The target is the lipopolysaccharide-assembly protein from Bacteroidota.

Target sequence: MMKRSTNIAIALLLLLNSCSISYKFSGASIDYNLTKTLQLGHFVNQAPLVYPPLEARFNEALKDMFTRNTRLQFVNQNGDMEIEGEIVGYELTPLAVQEDAFAAETRLTMNVRMRFRNNKIPGQDKEETISANRTFSSNVNLTDVQDQLIKELTDEIVDQIFNTTMANW

Starting minibinder sequence: WRRRRRRRRRIKRILRRILKILQRIFKKIIKKMKKMAKKMKGPMRKLALKLIAKIIVAFQIIELRMQNLIDRA

In silico complex, binder last:
């Protein structure tokens, strides 16, 4: 059947293309001739509801993202690129109880304000507030799941900071 | 010095025990409130479920504040 041979050939081509796309994307959108340094500011936790490990975990995850995915050198002042900001929200919101199971969920929301400046390439500067949320069952103790939720929230927000500052678009 | 360290460890243990007791009490209260809400109908049940959700978040905030106290000790 000629249709089935064509489908197999298309699938093989897609598979081959997937394998060739697995290269590292370290610095694909970064002109390392112009921008060599990153001034990464410490993101202070300004959220009214304080979970003390949040600030340290976020800043560690942020630094790890740029260490792993760029060749930029970190500096304390006069960086070619600057990223700074604050954690501005850490909130628990009740969700409606599901009537059929009387299951209640709570939404944990994290908001981070970010300011990016490229001192070597004009027109790239931006300021954004990045938000992520996770839901969890109210049947579990918050203290038992909070570290995992924060890991997921920080990883998501840090990914968005990297994509909006360093991705070629 | 050694006495301060033993007192801090004892205080942390007491606070953790208090937190566990509070968590059990909160679960019992929520379970009872859900039982009462099951007997309600229509708009009254919807209102009760909303209140239960808000009370759950209030308890979660208390748990977080207690954990912060334990971590500071």
């Amino acid at each position: 059947m000629m249709k089935r041979s064509t489908n197999i050939a298309i699938a093989l081509l897609l598979l081959l293309n997937s394998c060739s796309i697995s290269y590292k994307f370290s610095g694909a959108s970064i002109d390392y001739n112009l921008t060599k340094t990153l001034q990464l500011g410490h993101f202070v936790n300004q959220a009214p509801l304080v979970y003390p490990p949040l600030e340290a975990r976020f800043n560690e995850a942020l630094k790890d993202m740029f260490t792993r995915n760029t060749r930029l050198q970190f500096v304390n002042q006069n960086g070619d690129m600057e990223i700074e900001g604050e954690i501005v929200g850490y909130e628990l919101t009740p969700l409606a109880v599901q009537e059929d199971a009387f299951a209640a969920e709570t939404r944990l929301t994290m908001n981070v304000r970010m300011r990016f400046r490229n001192n070597k390439i004009p027109g790239q500067d931006k300021e954004e507030t990045i938000s992520a949320n996770r839901t969890f069952s109210s049947n579990v103790n918050l203290t038992d799941v909070q570290d995992q939720l924060i890991k997921e929230l920080t990883d998501e927000i840090v990914d968005q900071i990297f994509n909006t500052t360093m991705a070629n678009w | 010095w050694r006495r301060r360290r033993r007192r801090r460890r004892r205080i942390k243990r007491i606070l953790r025990r208090i937190l566990k007791i509070l968590q059990r009490i909160f679960k019992k209260i929520i379970k009872k409130m859900k039982k009462m809400a099951k007997k309600m109908k229509g708009p009254m049940r919807k209102l009760a479920l909303k209140l239960i959700a808000k009370i759950i978040v209030a308890f979660q905030i208390i748990e977080l504040r207690m954990q912060n106290l334990i971590d500071r000790a």

All structures and outcomes described here are computed predictions, and none has been measured in an experiment.

## Step 1: Q23A and K46M

How does a binder carrying Q23A and K46M stack up against the starting sequence?

Result: Far behind it in predicted binding, so both replacements are dropped. Binder Q23, on the first helix, rests against target N141 and hydrogen bonds to target T143, while binder K46, on the second, only grazes target E99. The variant cannot be placed reliably on the target. Alanine's inability to make that hydrogen bond is a plausible cause, but K46M may contribute.

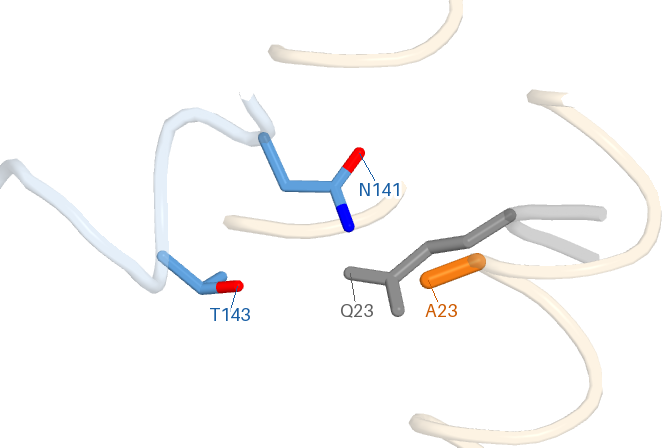
Q23A beside target N141 and T143, with the old side chain in gray, the new one in orange and target residues in blue. Throughout, dashed lines are the polar contacts of just the one model drawn; the discussion ignores those that don't recur across predictions.

## Step 2: I56N

What does I56N do to the interaction with the target?

Result: It loosens the predicted interaction, and the starting design remains the parent sequence. Binder I56, on the second helix, lies against target S138; with asparagine, no dependable bound arrangement emerges. Although serine is polar, this spot may need isoleucine's nonpolar bulk, or its greater tendency to stay helical.

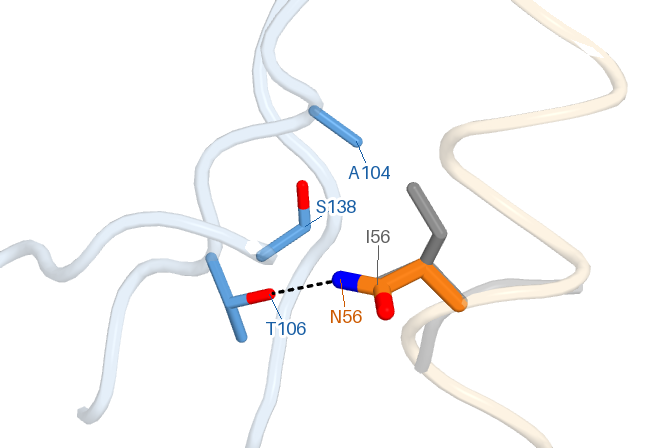
I56N with target A104, T106 and S138.

## Step 3: L64I

Does L64I improve the binder's affinity for the target?

Result: Yes, predicted affinity improves, and L64I enters the parent sequence. On the second helix, leucine contacts target L49 and Y51, whereas isoleucine contacts target L49 and L142. Branching closer to the backbone changes the side chain's shape while keeping it hydrophobic.

Elsewhere, binder K34 moves its hydrogen bond from the backbone of target F102 to target N139, binder D71 meets target P52, and binder N68 loses its bond to the backbone of target V50. The gain may reflect this wider adjustment.

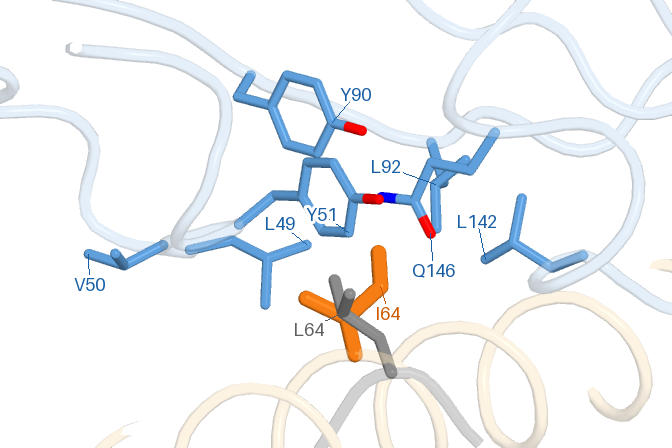
L64I among target L49, Y51, L142 and their neighbors.

## Step 4: K34R and D71E

What happens to affinity when K34R and D71E are introduced?

Result: Predicted affinity rises, and both are carried forward. Binder K34, on the first helix, touches target F102 and hydrogen bonds to target N139. Arginine keeps the N139 bond and adds bonds to target S138 and the backbone of target A101, as its broad guanidinium group allows. Binder position 71 touches target P52 with either acid, and the binder's own L49 shifts from target F102 to A101. The added bonds may help, but neither replacement is tested alone.

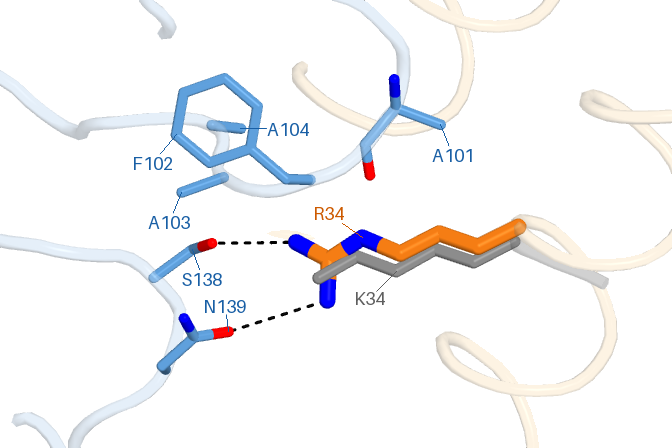
K34R near target A101, F102, S138 and N139.

## Step 5: R65F

What is the call on R65F: keep, cut or indifferent?

Result: Indifferent; predicted binding is flat, and the parent sequence retains R65. This second-helix arginine leans on target L49, while phenylalanine finds no lasting partner. Contacts appear elsewhere, including hydrogen bonds from binder Q67 to target Q146 and from binder N68 to the backbone of target V50, without a net benefit.

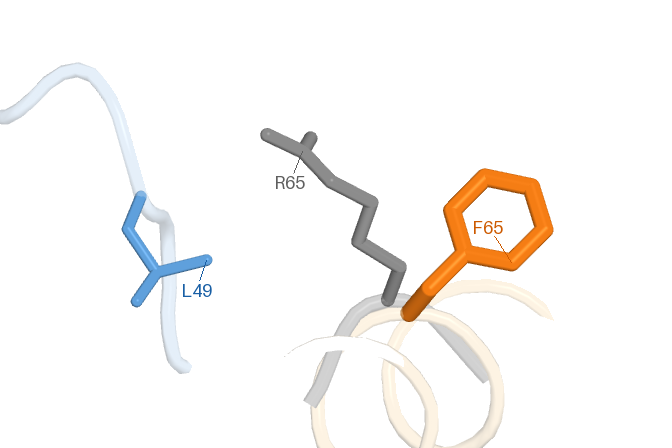
R65F beside target L49.

## Step 6: V57I and I64Y

How does the variant with V57I and I64Y compare with the parent sequence?

Result: Far behind it in modelled binding, so neither is kept. In the parent sequence, binder V57 sits against target L92 and P94, and binder I64 against target L49 and L142. Both replacements enlarge side chains on this hydrophobic face of the second helix, and the variant has no trustworthy placement. Crowding is a reasonable guess, though it cannot be assigned to either position.

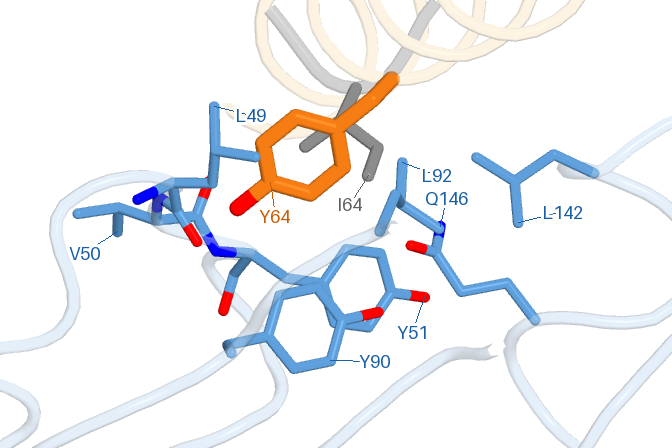
I64Y among target L49, Y51, L92 and L142.

## Step 7: W1S and K54E

What do W1S and K54E do to the interaction?

Result: They tighten it in the prediction, and both join the parent sequence. Binder position 1, at the chain's tip, has no stable target contact either way, and position 54, on the second helix, only brushes target P94 before and after. These local contacts do not explain the gain. Farther off, binder Q23 comes against target N141, binder E63 meets target T143, and binder Q67 hydrogen bonds to target Q146, suggesting an indirect effect.

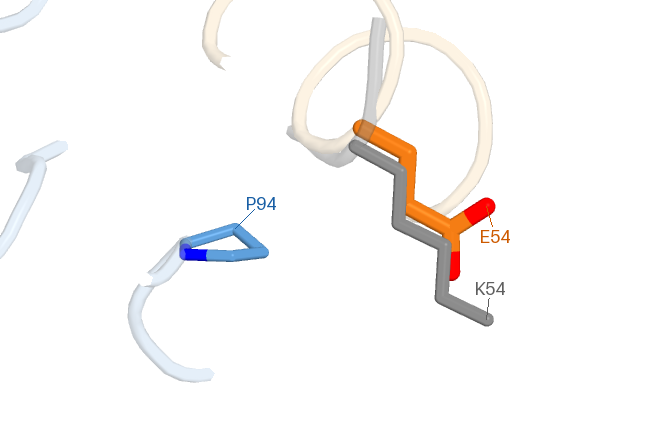
K54E beside target P94.

## Step 8: I61Y and R65F

Do I61Y and R65F together improve affinity?

Result: Yes, computed affinity improves, and both are adopted. Binder I61, on the second helix, contacts target L49. Tyrosine instead lies against target L92 and hydrogen bonds to its backbone, a pairing suited to a ring tipped with a hydroxyl. Binder R65 has no persistent contact in this parent sequence, and F65 only skims target L49. Because R65F alone changes little in step 5, tyrosine is the likelier contributor, although the background differs.

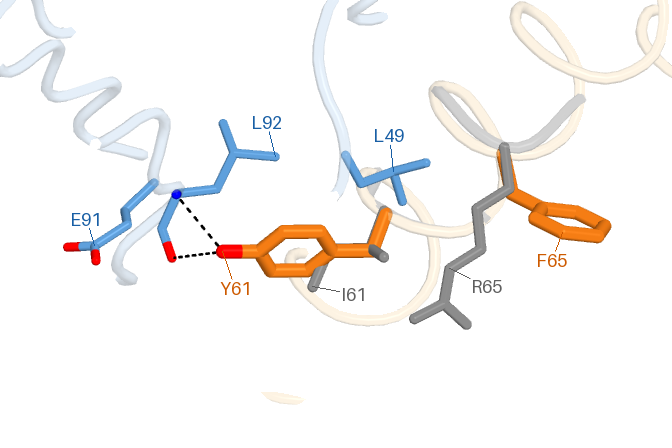
I61Y and R65F with target L49, E91 and L92.

## Step 9: K27H and R34A

What happens to affinity with K27H and R34A?

Result: Predicted affinity holds steady, and the parent sequence is unchanged. On the first helix, binder K27 lightly touches target N139 and N141, while histidine hydrogen bonds to N141. Alanine gives up the bond from binder R34 to target N139. One bond may compensate for the other, or R34 may matter less than step 4 suggests.

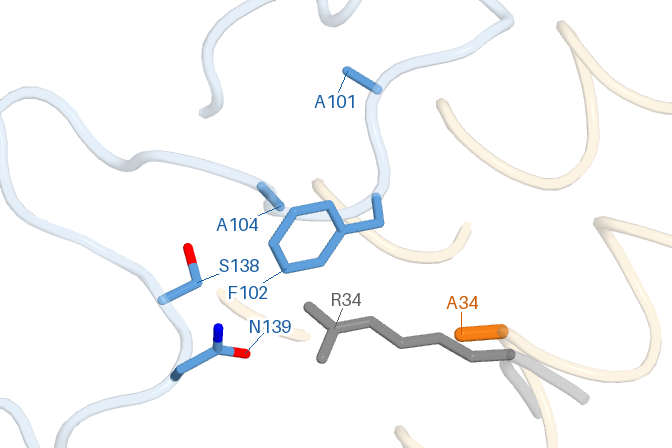
R34A near target F102, S138 and N139.

## Step 10: I56V and E63A

Keep, cut or indifferent: what is the call on I56V with E63A?

Result: Cut; predicted binding worsens sharply. Both second-helix side chains shrink, leaving binder position 56 only faintly in touch with target S138, and position 63 with target T143. Binder Q60 also loses its hydrogen bond and packing with target T106. New interactions, including a salt bridge from binder K20 to target D144, do not make up the difference. The shorter side chains may let the helix slip.

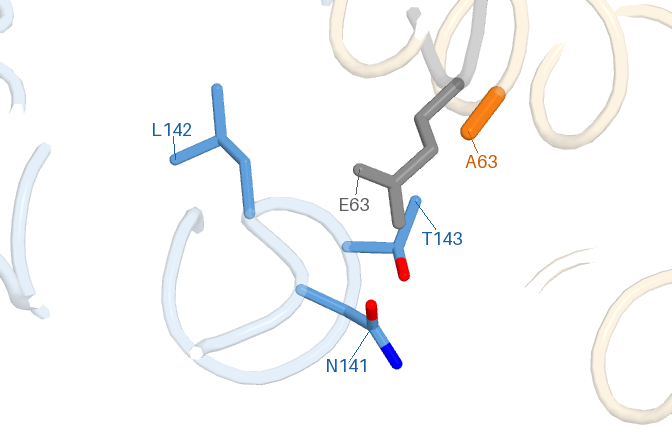
E63A with target N141, L142 and T143.

## Step 11: Q23N and R34Y

Where does the variant with Q23N and R34Y stand against the parent sequence?

Result: Behind it in predicted binding, and both are discarded. Asparagine at binder position 23 still touches target N141 but loses the hydrogen bond to target T143, probably because it is shorter. Tyrosine at binder position 34 trades the bond to target N139 for contact with target F102 and a bond to the backbone of target A104. Since position 34 tolerates alanine in step 9, suspicion leans toward Q23N, without proof.

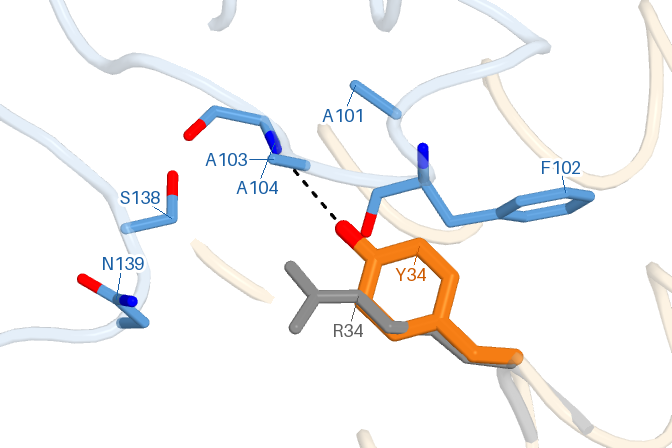
R34Y near target F102, A104 and N139.

## Step 12: F65M

What does F65M do to the interaction?

Result: Nothing notable; the modelled interaction holds, and F65 stays. Flexible methionine settles against target L49, which phenylalanine only grazes, yet the closer contact brings no advantage. Together with step 5, this suggests that binder position 65 contributes little.

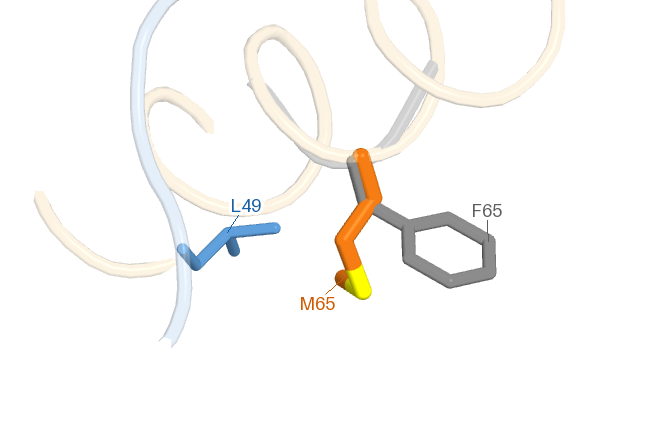
F65M beside target L49.

## Step 13: E63S and E71R

Is affinity improved by E63S and E71R?

Result: No, predicted affinity drops steeply, and neither is retained. Serine at binder position 63 scarcely reaches target T143, where glutamate rests. Arginine at binder position 71 exchanges contact with target P52 for a salt bridge to target D147, and binder Q60 loses its hold on target T106 and F136. As in step 10, a shorter residue 63 accompanies lost Q60 contacts despite new salt bridges, though E71R may share the blame.

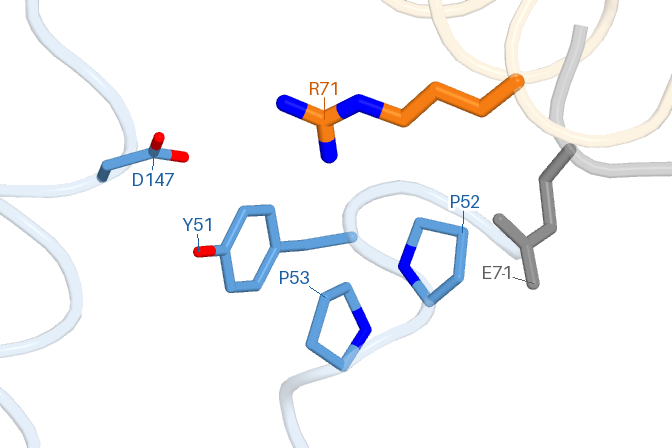
E71R with target Y51, P52, P53 and D147.

## Step 14: Q67A

What happens to affinity when Q67A is introduced?

Result: Predicted affinity falls a long way, so Q67 stays. This second-helix glutamine contacts target Y51, P52 and T143 and hydrogen bonds to target Q146. Alanine keeps only the Y51 contact, and binder E63 moves from target T143 to L142. This lone replacement points to glutamine's reach and amide group as important links between two stretches of the target.

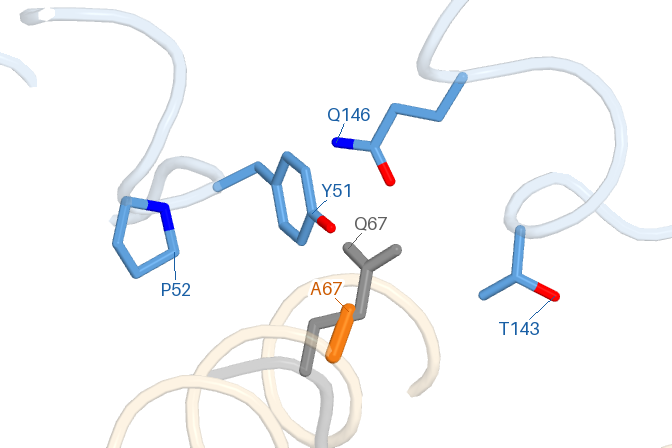
Q67A among target Y51, P52, T143 and Q146.

## Step 15: Q23D and Y61L

What is the call on Q23D with Y61L: keep, cut or indifferent?

Result: Cut; computed binding is much worse, and the variant's position on the target is uncertain. Binder Q23 normally touches target N141 and bonds to target T143, whereas aspartate is shorter and negatively charged. Leucine lacks the hydroxyl that lets binder Y61 bond to the backbone of target L92. Either change, or both, could account for the decline.

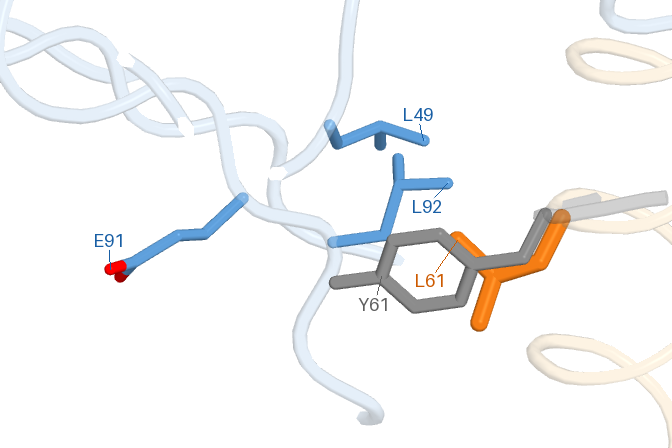
Y61L with target L49, E91 and L92.

## Step 16: I64L

How does the I64L variant stack up against the parent sequence?

Result: Roughly level in predicted binding, so I64 remains. Both side chains contact target L49 and V50, but leucine reaches target Y90 in place of L142. Binder V57 gains target T93, while binder E63 loses target T143. Isoleucine's advantage in step 3 therefore seems to depend on the surrounding sequence.

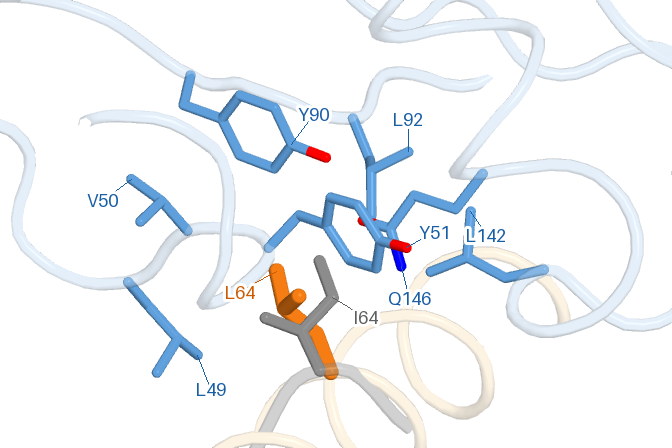
I64L among target L49, V50, Y90 and L142.

## Step 17: E63L

What does E63L do to the interaction?

Result: It greatly loosens the predicted interaction, and E63 is retained. Glutamate lies against target T143, while the leucine variant yields no reliable complex. With alanine and serine also appearing in poor variants, the position seems to favor glutamate's length or charge. The T143 contact alone is an incomplete explanation, because step 16 loses it at little cost.

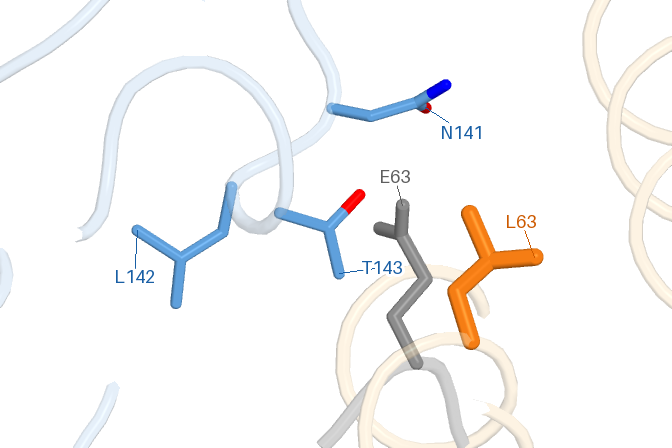
E63L with target N141, L142 and T143.

## The best design and what this target wants

The best design is the one reached in step 8. It carries W1S, K34R, K54E, I61Y, L64I, R65F and D71E, and is predicted to bind far better than the starting sequence.

Final sequence: SRRRRRRRRRIKRILRRILKILQRIFKKIIKKMRKMAKKMKGPMRKLALKLIAEIIVAFQYIEIFMQNLIERA

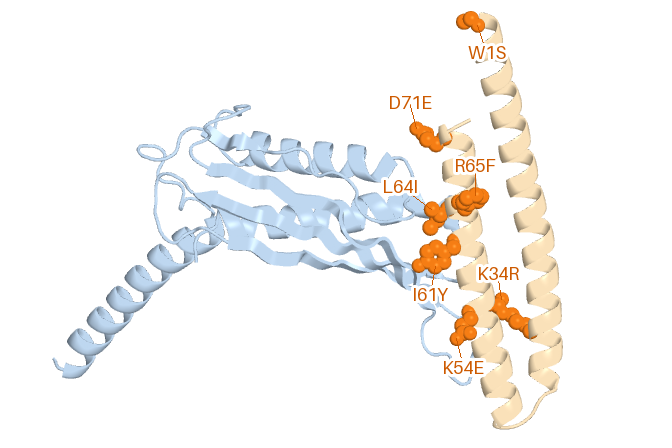
The whole final complex, with the target in pale blue, the binder in pale orange and side chains that differ from the start as orange spheres.

The predictions favor a second helix with moderately sized hydrophobic side chains: binder I56 against target S138, binder V57 against target L92 and P94, and isoleucine or leucine at binder position 64 against target L49 and V50. Tyrosine appears to suit binder position 61, where it both touches target L92 and bonds to its backbone.

Around these, they favor long polar side chains. Single replacements give the clearest support to binder Q67, which bonds to target Q146, and binder E63, beside target T143. Binder Q23, bonding to target T143, and binder Q60, bonding to target T106, also look worth preserving, on less direct evidence. Binder position 65 is permissive, and R34 can be spared at least when K27H accompanies its loss.

The predictions argue against shortening binder residues 23, 63 or 67, placing leucine at 63 or asparagine at 56, and enlarging 57 and 64 together. New salt bridges do not rescue the variants that lose these central contacts.